Side-chain swaps in an antibody Fv against a YdhG-like protein

Target, a bacterial YdhG-like domain-containing protein: MPKTVQALLEDIRLLGEEQFQVVEAVRELVKKTIKPLSEEVKYGGILFSSGVAFGGVFAYKEHISVEFSHGAKIKDEAGFLEGTGKGRRHIKLRNLGELSAKKLAKYFPLALAAAKGGA

Starting Fv, numbered sequentially along each chain: VH: EVQLVESGGDLVKPGGSLKLSCAASGFTFDDYAISWVRQTPDKRLEWVATIGAGSFYKYYPDTVKGRFTISRDNAKNTLYLQMSSLKSEDTAMYYCTRSPVFPGEDDDYGRYWGQGTSVTVSS VL: NIMMTQSPSSLAVSAGEKVTMNCKSSQSEKDFFTGEINIAWYQQKPGQSPKLLIYWVDDRFSGVPDRFTGSGSGTDFTLTISSVQTEDLAVYYCHQADDNGVTTFGGGTKLEIK

Predicted structure:
Amino acid sequence: MPKTVQALLEDIRLLGEEQFQVVEAVRELVKKTIKPLSEEVKYGGILFSSGVAFGGVFAYKEHISVEFSHGAKIKDEAGFLEGTGKGRRHIKLRNLGELSAKKLAKYFPLALAAAKGGA
Amino acid sequence: EVQLVESGGDLVKPGGSLKLSCAASGFTFDDYAISWVRQTPDKRLEWVATIGAGSFYKYYPDTVKGRFTISRDNAKNTLYLQMSSLKSEDTAMYYCTRSPVFPGEDDDYGRYWGQGTSVTVSS
Amino acid sequence: NIMMTQSPSSLAVSAGEKVTMNCKSSQSEKDFFTGEINIAWYQQKPGQSPKLLIYWVDDRFSGVPDRFTGSGSGTDFTLTISSVQTEDLAVYYCHQADDNGVTTFGGGTKLEIK
């Protein structure tokens, strides 16, 4: 059966309260930045789309990973993208402060543009 | 050093049950998807089950769905495969293997395999 | 379910020769999230566990010699060994994951050195 966003969030809270708070902060930030936004649970995380899938958020034991499906196409002037694959890039968050410190809000519009085939 | 060590393989009769274990070390077990893959006597490789990081999802092929259950105990760094209603076609060497489902930086996708544990289903 | 068909099932060549082996999937599966095809090639030498050679169709895994090249698109994929070495004696498997994380291996191609 497909897992709902709410059900996944309950599982993430059991993993850790900080992981839950960071995931919720990421969700709030992407909702402010990208409109319209759709969320879907897949692969144990929350995938973000706006006409096209462009990113997602995944909870781990010691961090949260924000994934960008076409992150390799992003001109990463700030230099916070991690990853070596053909298309995917990510930013690891270990606490709430890192959302701002790693400039996460700048990456969501760039990730959407990259997924749409933009430069 | 990443290590995966399978155990629990045995000779069982058709219709029987068996539980396999995979002990993991050298990495943050909780953060990886882990799979069981089997190699049948004719050397074919068949994926058997995957469990996601944090146990947030499990997947099985139709050939074993309903008969096999994958699980993990993250406190013990151990992966399990509970097999029931065993058939002769389940005879194989069973491997556990580590793969990130959505790795951000990891290029060792499918690099780490255990040595396997042998399961024989025979009358 | 995706079916993966490899050909040939076996071949024998002399050291230094070029080898090509093929893998055909029953469906073209792009990763929903990234749009990339998750085709991998594994090498299994006698008495060993499988080892990753190629992933995402044509990306060589770290430490894999340049003589190994992956290629292909759609449903048709190829592993090429440009100049076979004696240590390349192995069975080679292709592998694909579908959008639900279900994975399938091909039947294998056995490479022998004359």

All structures and binding effects described here come from computational prediction, not laboratory measurement.

Trial 1. The starting Fv, our first parent, takes heavy-chain D30N/light-chain D58R. Asp30 forms a salt bridge with target Lys61, and Asp58 with target Lys86. Against the target, the pair makes for a worse predicted binder. Asn30 only grazes target Tyr60 and Glu62, and Arg58 finds no lasting contact. Removing two negative partners for the lysines probably explains the loss.

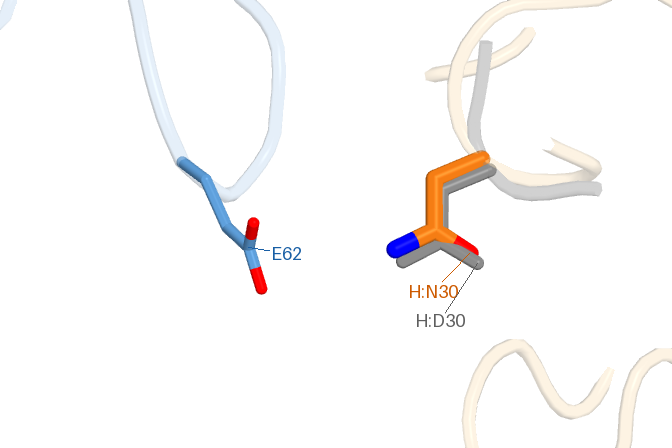
Heavy-chain D30N near target Glu62, with the old binder overlaid on the new pose (old side chain gray, new orange, target blue). Throughout, dashed lines are the polar contacts of just the one model drawn; the text follows the consensus of the predictions, so the two can differ.

Trial 2. The swaps are light-chain E29L/T34D. Glu29 has no steady contact, while Thr34 brushes target Ser69, His70 and Arg88. For this variant, predicted affinity improves greatly. Leu29 stays off the target, but Asp34 rests against Ser69 and forms a salt bridge with Arg88, the likelier source of the gain. This becomes the parent.

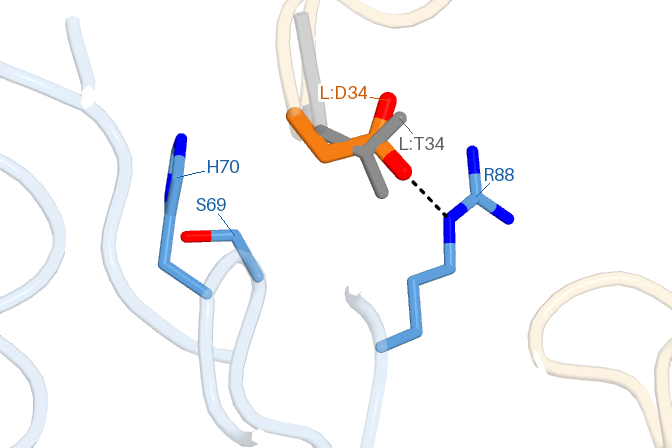
Light-chain T34D with target Ser69, His70 and Arg88.

Trial 3. Light-chain D34Y/E36D replaces the partner of target Arg88 and shortens Glu36, which lies against target Lys86. The variant is predicted to engage less strongly than the parent. Tyr34 merely skims Arg88 and its neighbors, and Asp36 hardly reaches Lys86. This basic loop seems to need both negative charge and enough reach.

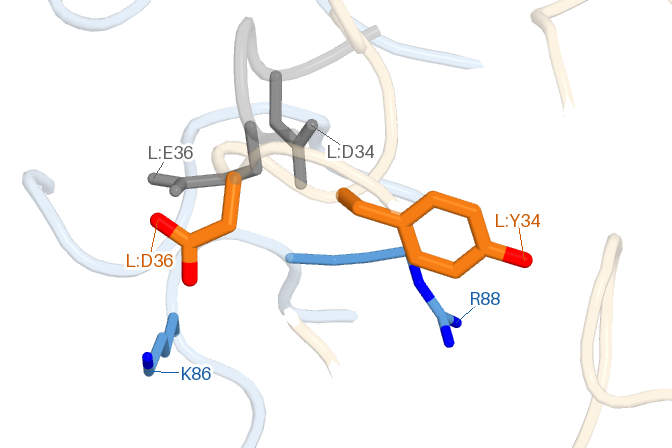
Light-chain D34Y/E36D with target Lys86 and Arg88, the old binder overlaid on the new pose.

Trial 4. Next is heavy-chain Y57S/light-chain D59N. Tyr57 covers target Tyr43 and Gly44, and Asp59 pairs with target Lys86. The swaps are expected to make a looser binder than the parent. Ser57 loses contact and Asn59 only brushes Lys86, so the missing ring, the missing charge or both may be responsible.

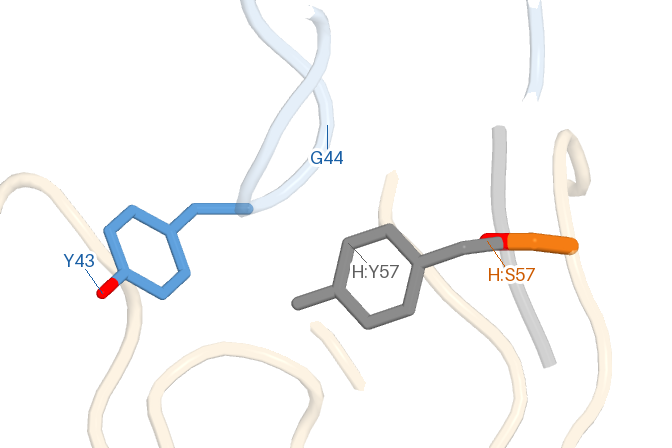
Heavy-chain Y57S with target Tyr43 and Gly44.

Trial 5. The parent takes heavy-chain E105Q/light-chain F33N. Glu105 bridges to target Lys92, while Phe33 nestles among target Leu47, Gly55, Glu67, Phe68, Ser69 and Arg88. The computed effect on binding is strongly negative. Gln105 loses the bridge, and Asn33 hydrogen-bonds to Glu67 and Ser69, probably a poor exchange for broad aromatic packing.

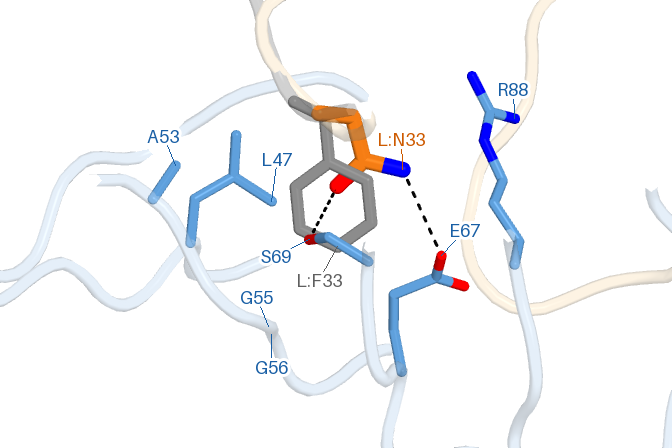
Light-chain F33N with target Leu47, Gly55, Glu67, Ser69 and Arg88.

Trial 6. The swaps are heavy-chain D31E/F56I. Asp31 touches target Tyr60 and the Lys61 backbone, and Phe56 lies on target Gly44 and helix residues Leu8, Asp11, Ile12 and Leu15. With both applied, modelled binding weakens sharply. Glu31 shifts to target His63, Ile56 keeps only Asp11, and bridges to target Lys61 and Lys92 disappear. Isoleucine seems too small to cover the hydrophobic helix face.

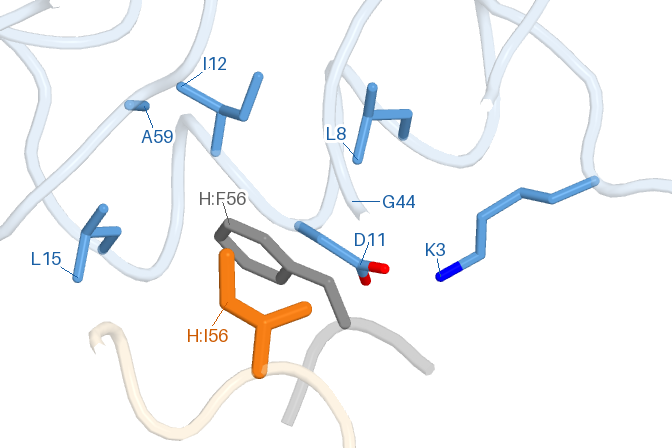
Heavy-chain F56I with target Leu8, Asp11, Ile12 and Leu15.

Trial 7. Heavy-chain D31Y/light-chain F33Y alters the aspartate beside target Tyr60 and Lys61, and the ring between target Leu47 and Arg88. Together they make for a much worse predicted binder. Tyr31 hydrogen-bonds to target Glu67 and His90, but the Lys61 and Lys92 bridges are lost again. Tyr33 keeps much of the old packing, so suspicion falls on position 31.

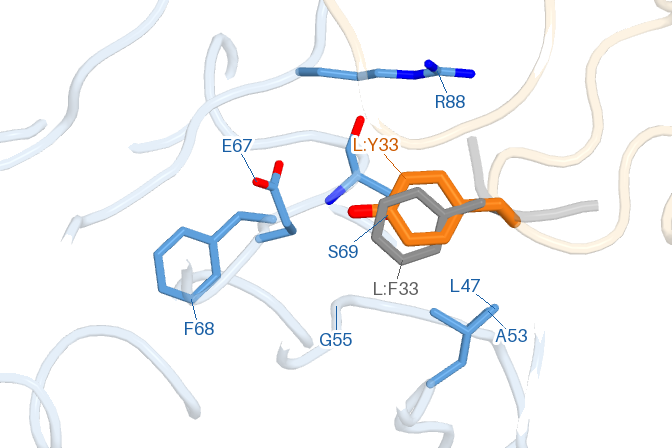
Light-chain F33Y with target Leu47, Gly55, Ser69 and Arg88.

Trial 8. Heavy-chain V101G/light-chain F33Y pairs the same ring swap with removal of a valine that has no steady target contact. Predicted affinity improves. Tyr33 hydrogen-bonds to target Glu67 and Ser69. The heavy-chain backbone now bonds to target Arg88 through Gly101, and to target Tyr60 and Glu67 through Gly104. Glycine may let CDR-H3 settle differently, and Tyr33 appears acceptable in this setting. This becomes the parent.

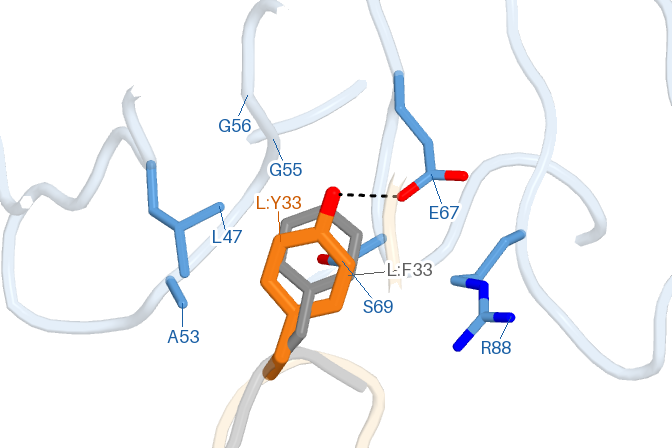
Light-chain F33Y with target Leu47, Glu67, Ser69 and Arg88.

Trial 9. Next is heavy-chain G54M/E105D. Gly54 makes no lasting contact, and Glu105 now only grazes target Tyr60 and Glu67. The variant is predicted to engage more strongly than the parent. Met54 reaches target Leu15, Tyr60 and Lys61, while Asp105 stays marginal. The added nonpolar packing probably outweighs the contacts that heavy-chain Asp31 loses. This becomes the parent.

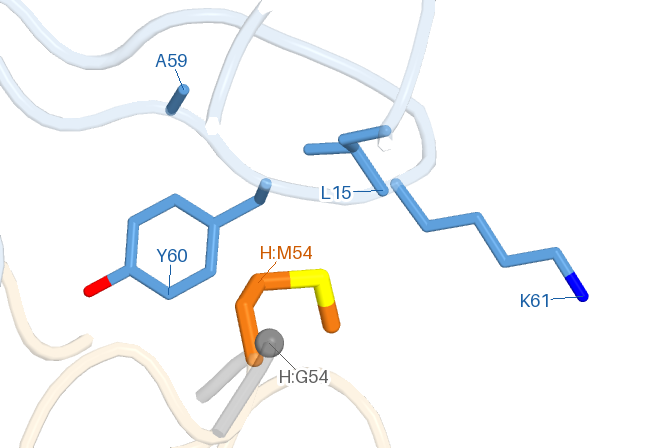
Heavy-chain G54M with target Leu15, Ala59, Tyr60 and Lys61.

Trial 10. Heavy-chain G52V/Y57E changes a glycine without steady contact and the ring over target Tyr43 and Gly44. The expected result is a far looser binder. Val52 meets Tyr43 and Glu57 bonds to the backbone of both target residues, but heavy-chain Phe56 leaves target Leu15. Polar bonds may not replace the ring, or valine may crowd the loop.

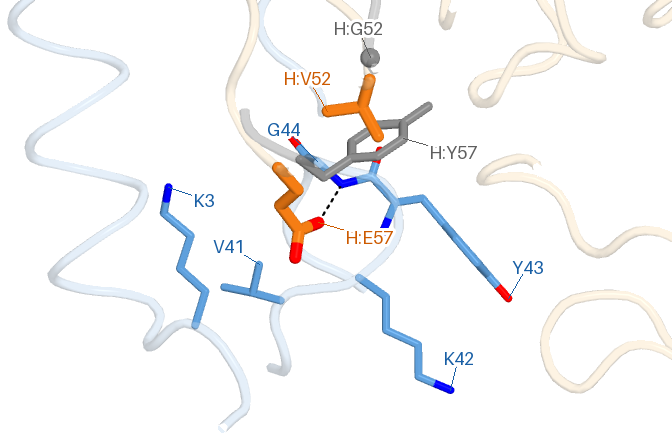
Heavy-chain G52V/Y57E with target Lys42, Tyr43 and Gly44.

Trial 11. The swaps are heavy-chain Y57L/D107T. Tyr57 covers target Tyr43 and Gly44, while Asp107 touches target Gly83 and hydrogen-bonds to Thr84. The computed effect on binding is negative. Leu57 keeps the old neighbors and adds target Lys3 and Val41, whereas Thr107 touches only target Gly85. Losing the Thr84 bonds is a plausible cost, though leucine may contribute.

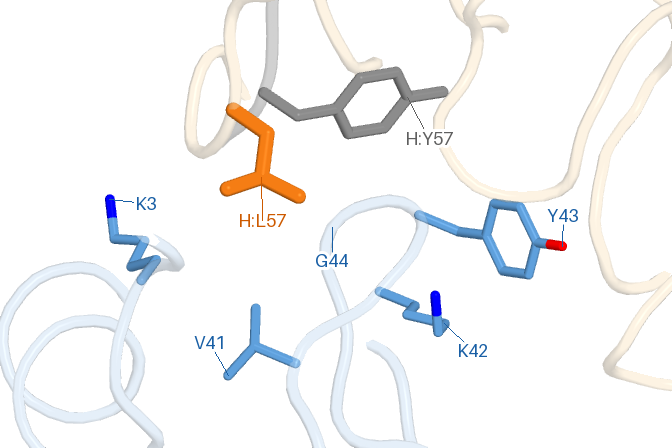
Heavy-chain Y57L with target Lys3, Val41, Tyr43 and Gly44.

Trial 12. The parent takes heavy-chain G104D/D106E. The Gly104 backbone bonds to target Tyr60 and Glu67, and Asp106 bridges to target Lys92. With these swaps, binding is expected to weaken. Asp104 just brushes target Arg88, and Glu106 has no steady partner. An acid near Glu67 may be repelled, and the longer Glu106 may fit poorly.

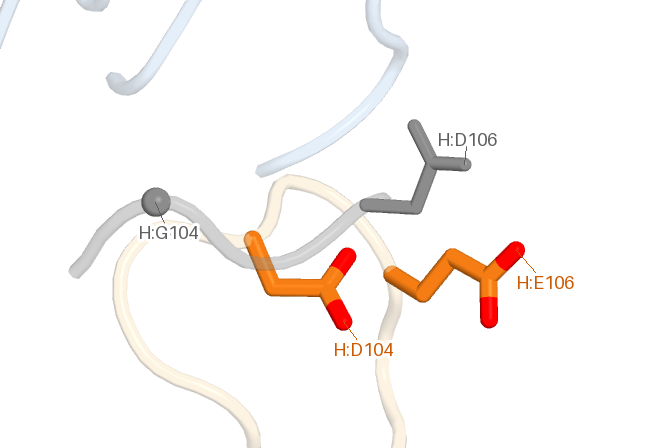
Heavy-chain G104D/D106E, with the old binder overlaid on the new pose.

Trial 13. Heavy-chain Y57L/light-chain D34E revisits the ring over target Tyr43 and Gly44 and lengthens the acid paired with target Arg88. This makes for a much worse predicted binder. Leu57 has the same contacts as in trial 11, but Glu34 loses Arg88 and only skims target Val52 and His70. Charge alone seems insufficient at position 34 without the matching length.

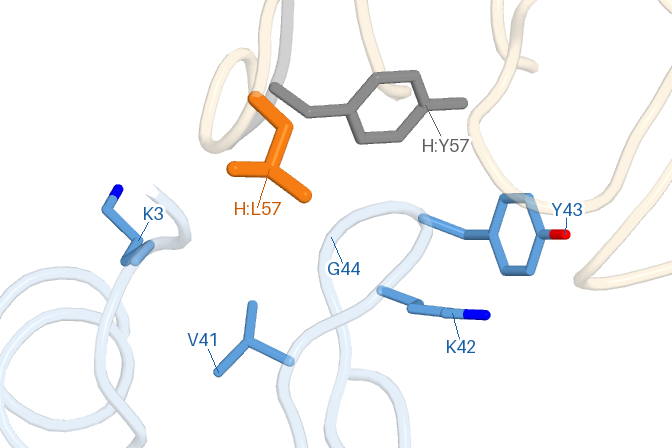
Heavy-chain Y57L with target Lys3, Val41, Tyr43 and Gly44.

Trial 14. Next is heavy-chain Y57R/light-chain F32E. Tyr57 sits on target Tyr43 and Gly44, and Phe32 on target Lys42, Leu47 and Ala53. Predicted affinity declines steeply. Glu32 bridges to Lys42 and hydrogen-bonds to Tyr43, but Arg57 scarcely meets Gly44, and heavy-chain Phe56 loses target Leu8 and Ile12. New charge pairs apparently cannot repay the lost packing.

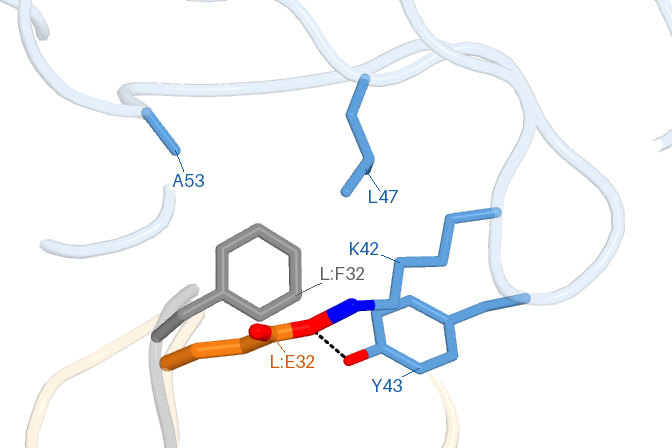
Light-chain F32E with target Lys42, Tyr43, Leu47 and Ala53.

Trial 15. Light-chain D31P/D34T replaces an aspartate that grazes target Tyr43 and returns the partner of target Arg88 to threonine. The variant is modelled to engage less strongly than the parent. Pro31 has no lasting contact. Thr34 touches target Ser69, His70 and Arg88 without a salt bridge, which again suggests that the charge matters, although proline may also reshape the loop.

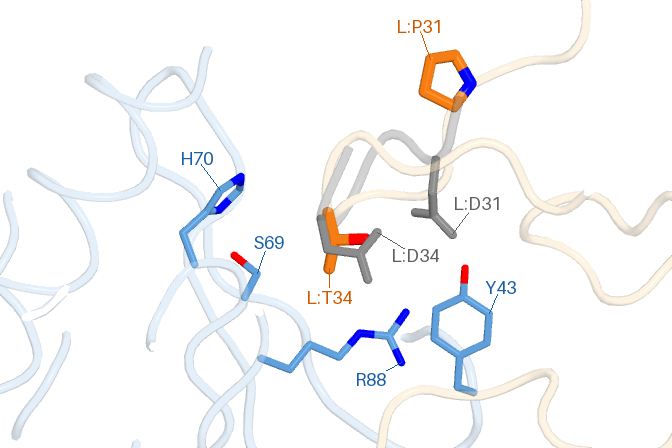
Light-chain D31P/D34T with target Tyr43, Ser69, His70 and Arg88.

Trial 16. The swaps are heavy-chain F102Q/light-chain D58E. Phe102 leans on target Tyr43, and Asp58 pairs with target Lys86. The prediction is a looser binder than the parent. Gln102 moves to target Tyr60, Glu58 loses contact, and light-chain hydrogen bonds to target Lys42 vanish. Ring loss and acid length may both play a part.

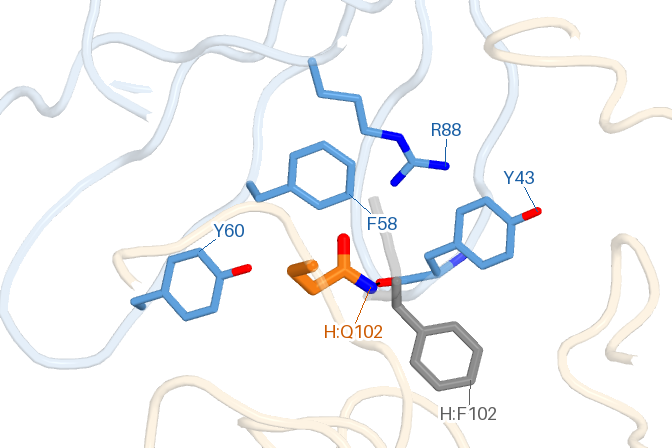
Heavy-chain F102Q with target Tyr43, Phe58, Tyr60 and Arg88.

The best design comes from trial 9 and is predicted to bind far better than the start. It carries heavy-chain G54M/V101G/E105D and light-chain E29L/F33Y/T34D.

Final Fv: VH: EVQLVESGGDLVKPGGSLKLSCAASGFTFDDYAISWVRQTPDKRLEWVATIGAMSFYKYYPDTVKGRFTISRDNAKNTLYLQMSSLKSEDTAMYYCTRSPGFPGDDDDYGRYWGQGTSVTVSS VL: NIMMTQSPSSLAVSAGEKVTMNCKSSQSLKDFYDGEINIAWYQQKPGQSPKLLIYWVDDRFSGVPDRFTGSGSGTDFTLTISSVQTEDLAVYYCHQADDNGVTTFGGGTKLEIK

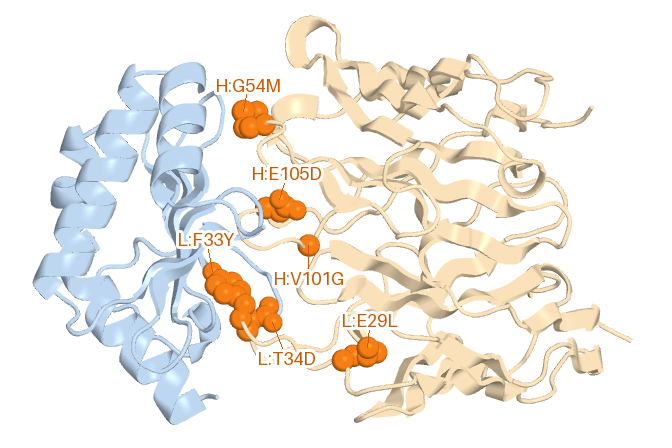
The whole final complex, with the target pale blue, the binder pale orange and side chains that differ from the start as orange spheres.

The predictions favor broad nonpolar packing flanked by well-placed acids, though paired swaps leave each residue's share an inference. In the heavy chain, they favor Phe56 on the target helix, Met54 between target Leu15 and Tyr60, and Tyr57 over target Tyr43 and Gly44. In the light chain, they favor aromatic rings at 32 and 33, around target Leu47. Glycines at heavy-chain 101 and 104 seem to bring the backbone within hydrogen-bonding reach.

Aspartate is the preferred acid at heavy-chain 30, 106 and 107, facing target Lys61, Lys92 and Thr84 respectively. The same holds at light-chain 34, facing target Arg88, and at light-chain 58 and 59, facing target Lys86. The predictions argue against neutralizing these acids, lengthening light-chain 34 or 58 or heavy-chain 106 to glutamate, enlarging heavy-chain Asp31, and trading interface rings for smaller or charged side chains, even where new polar contacts appear.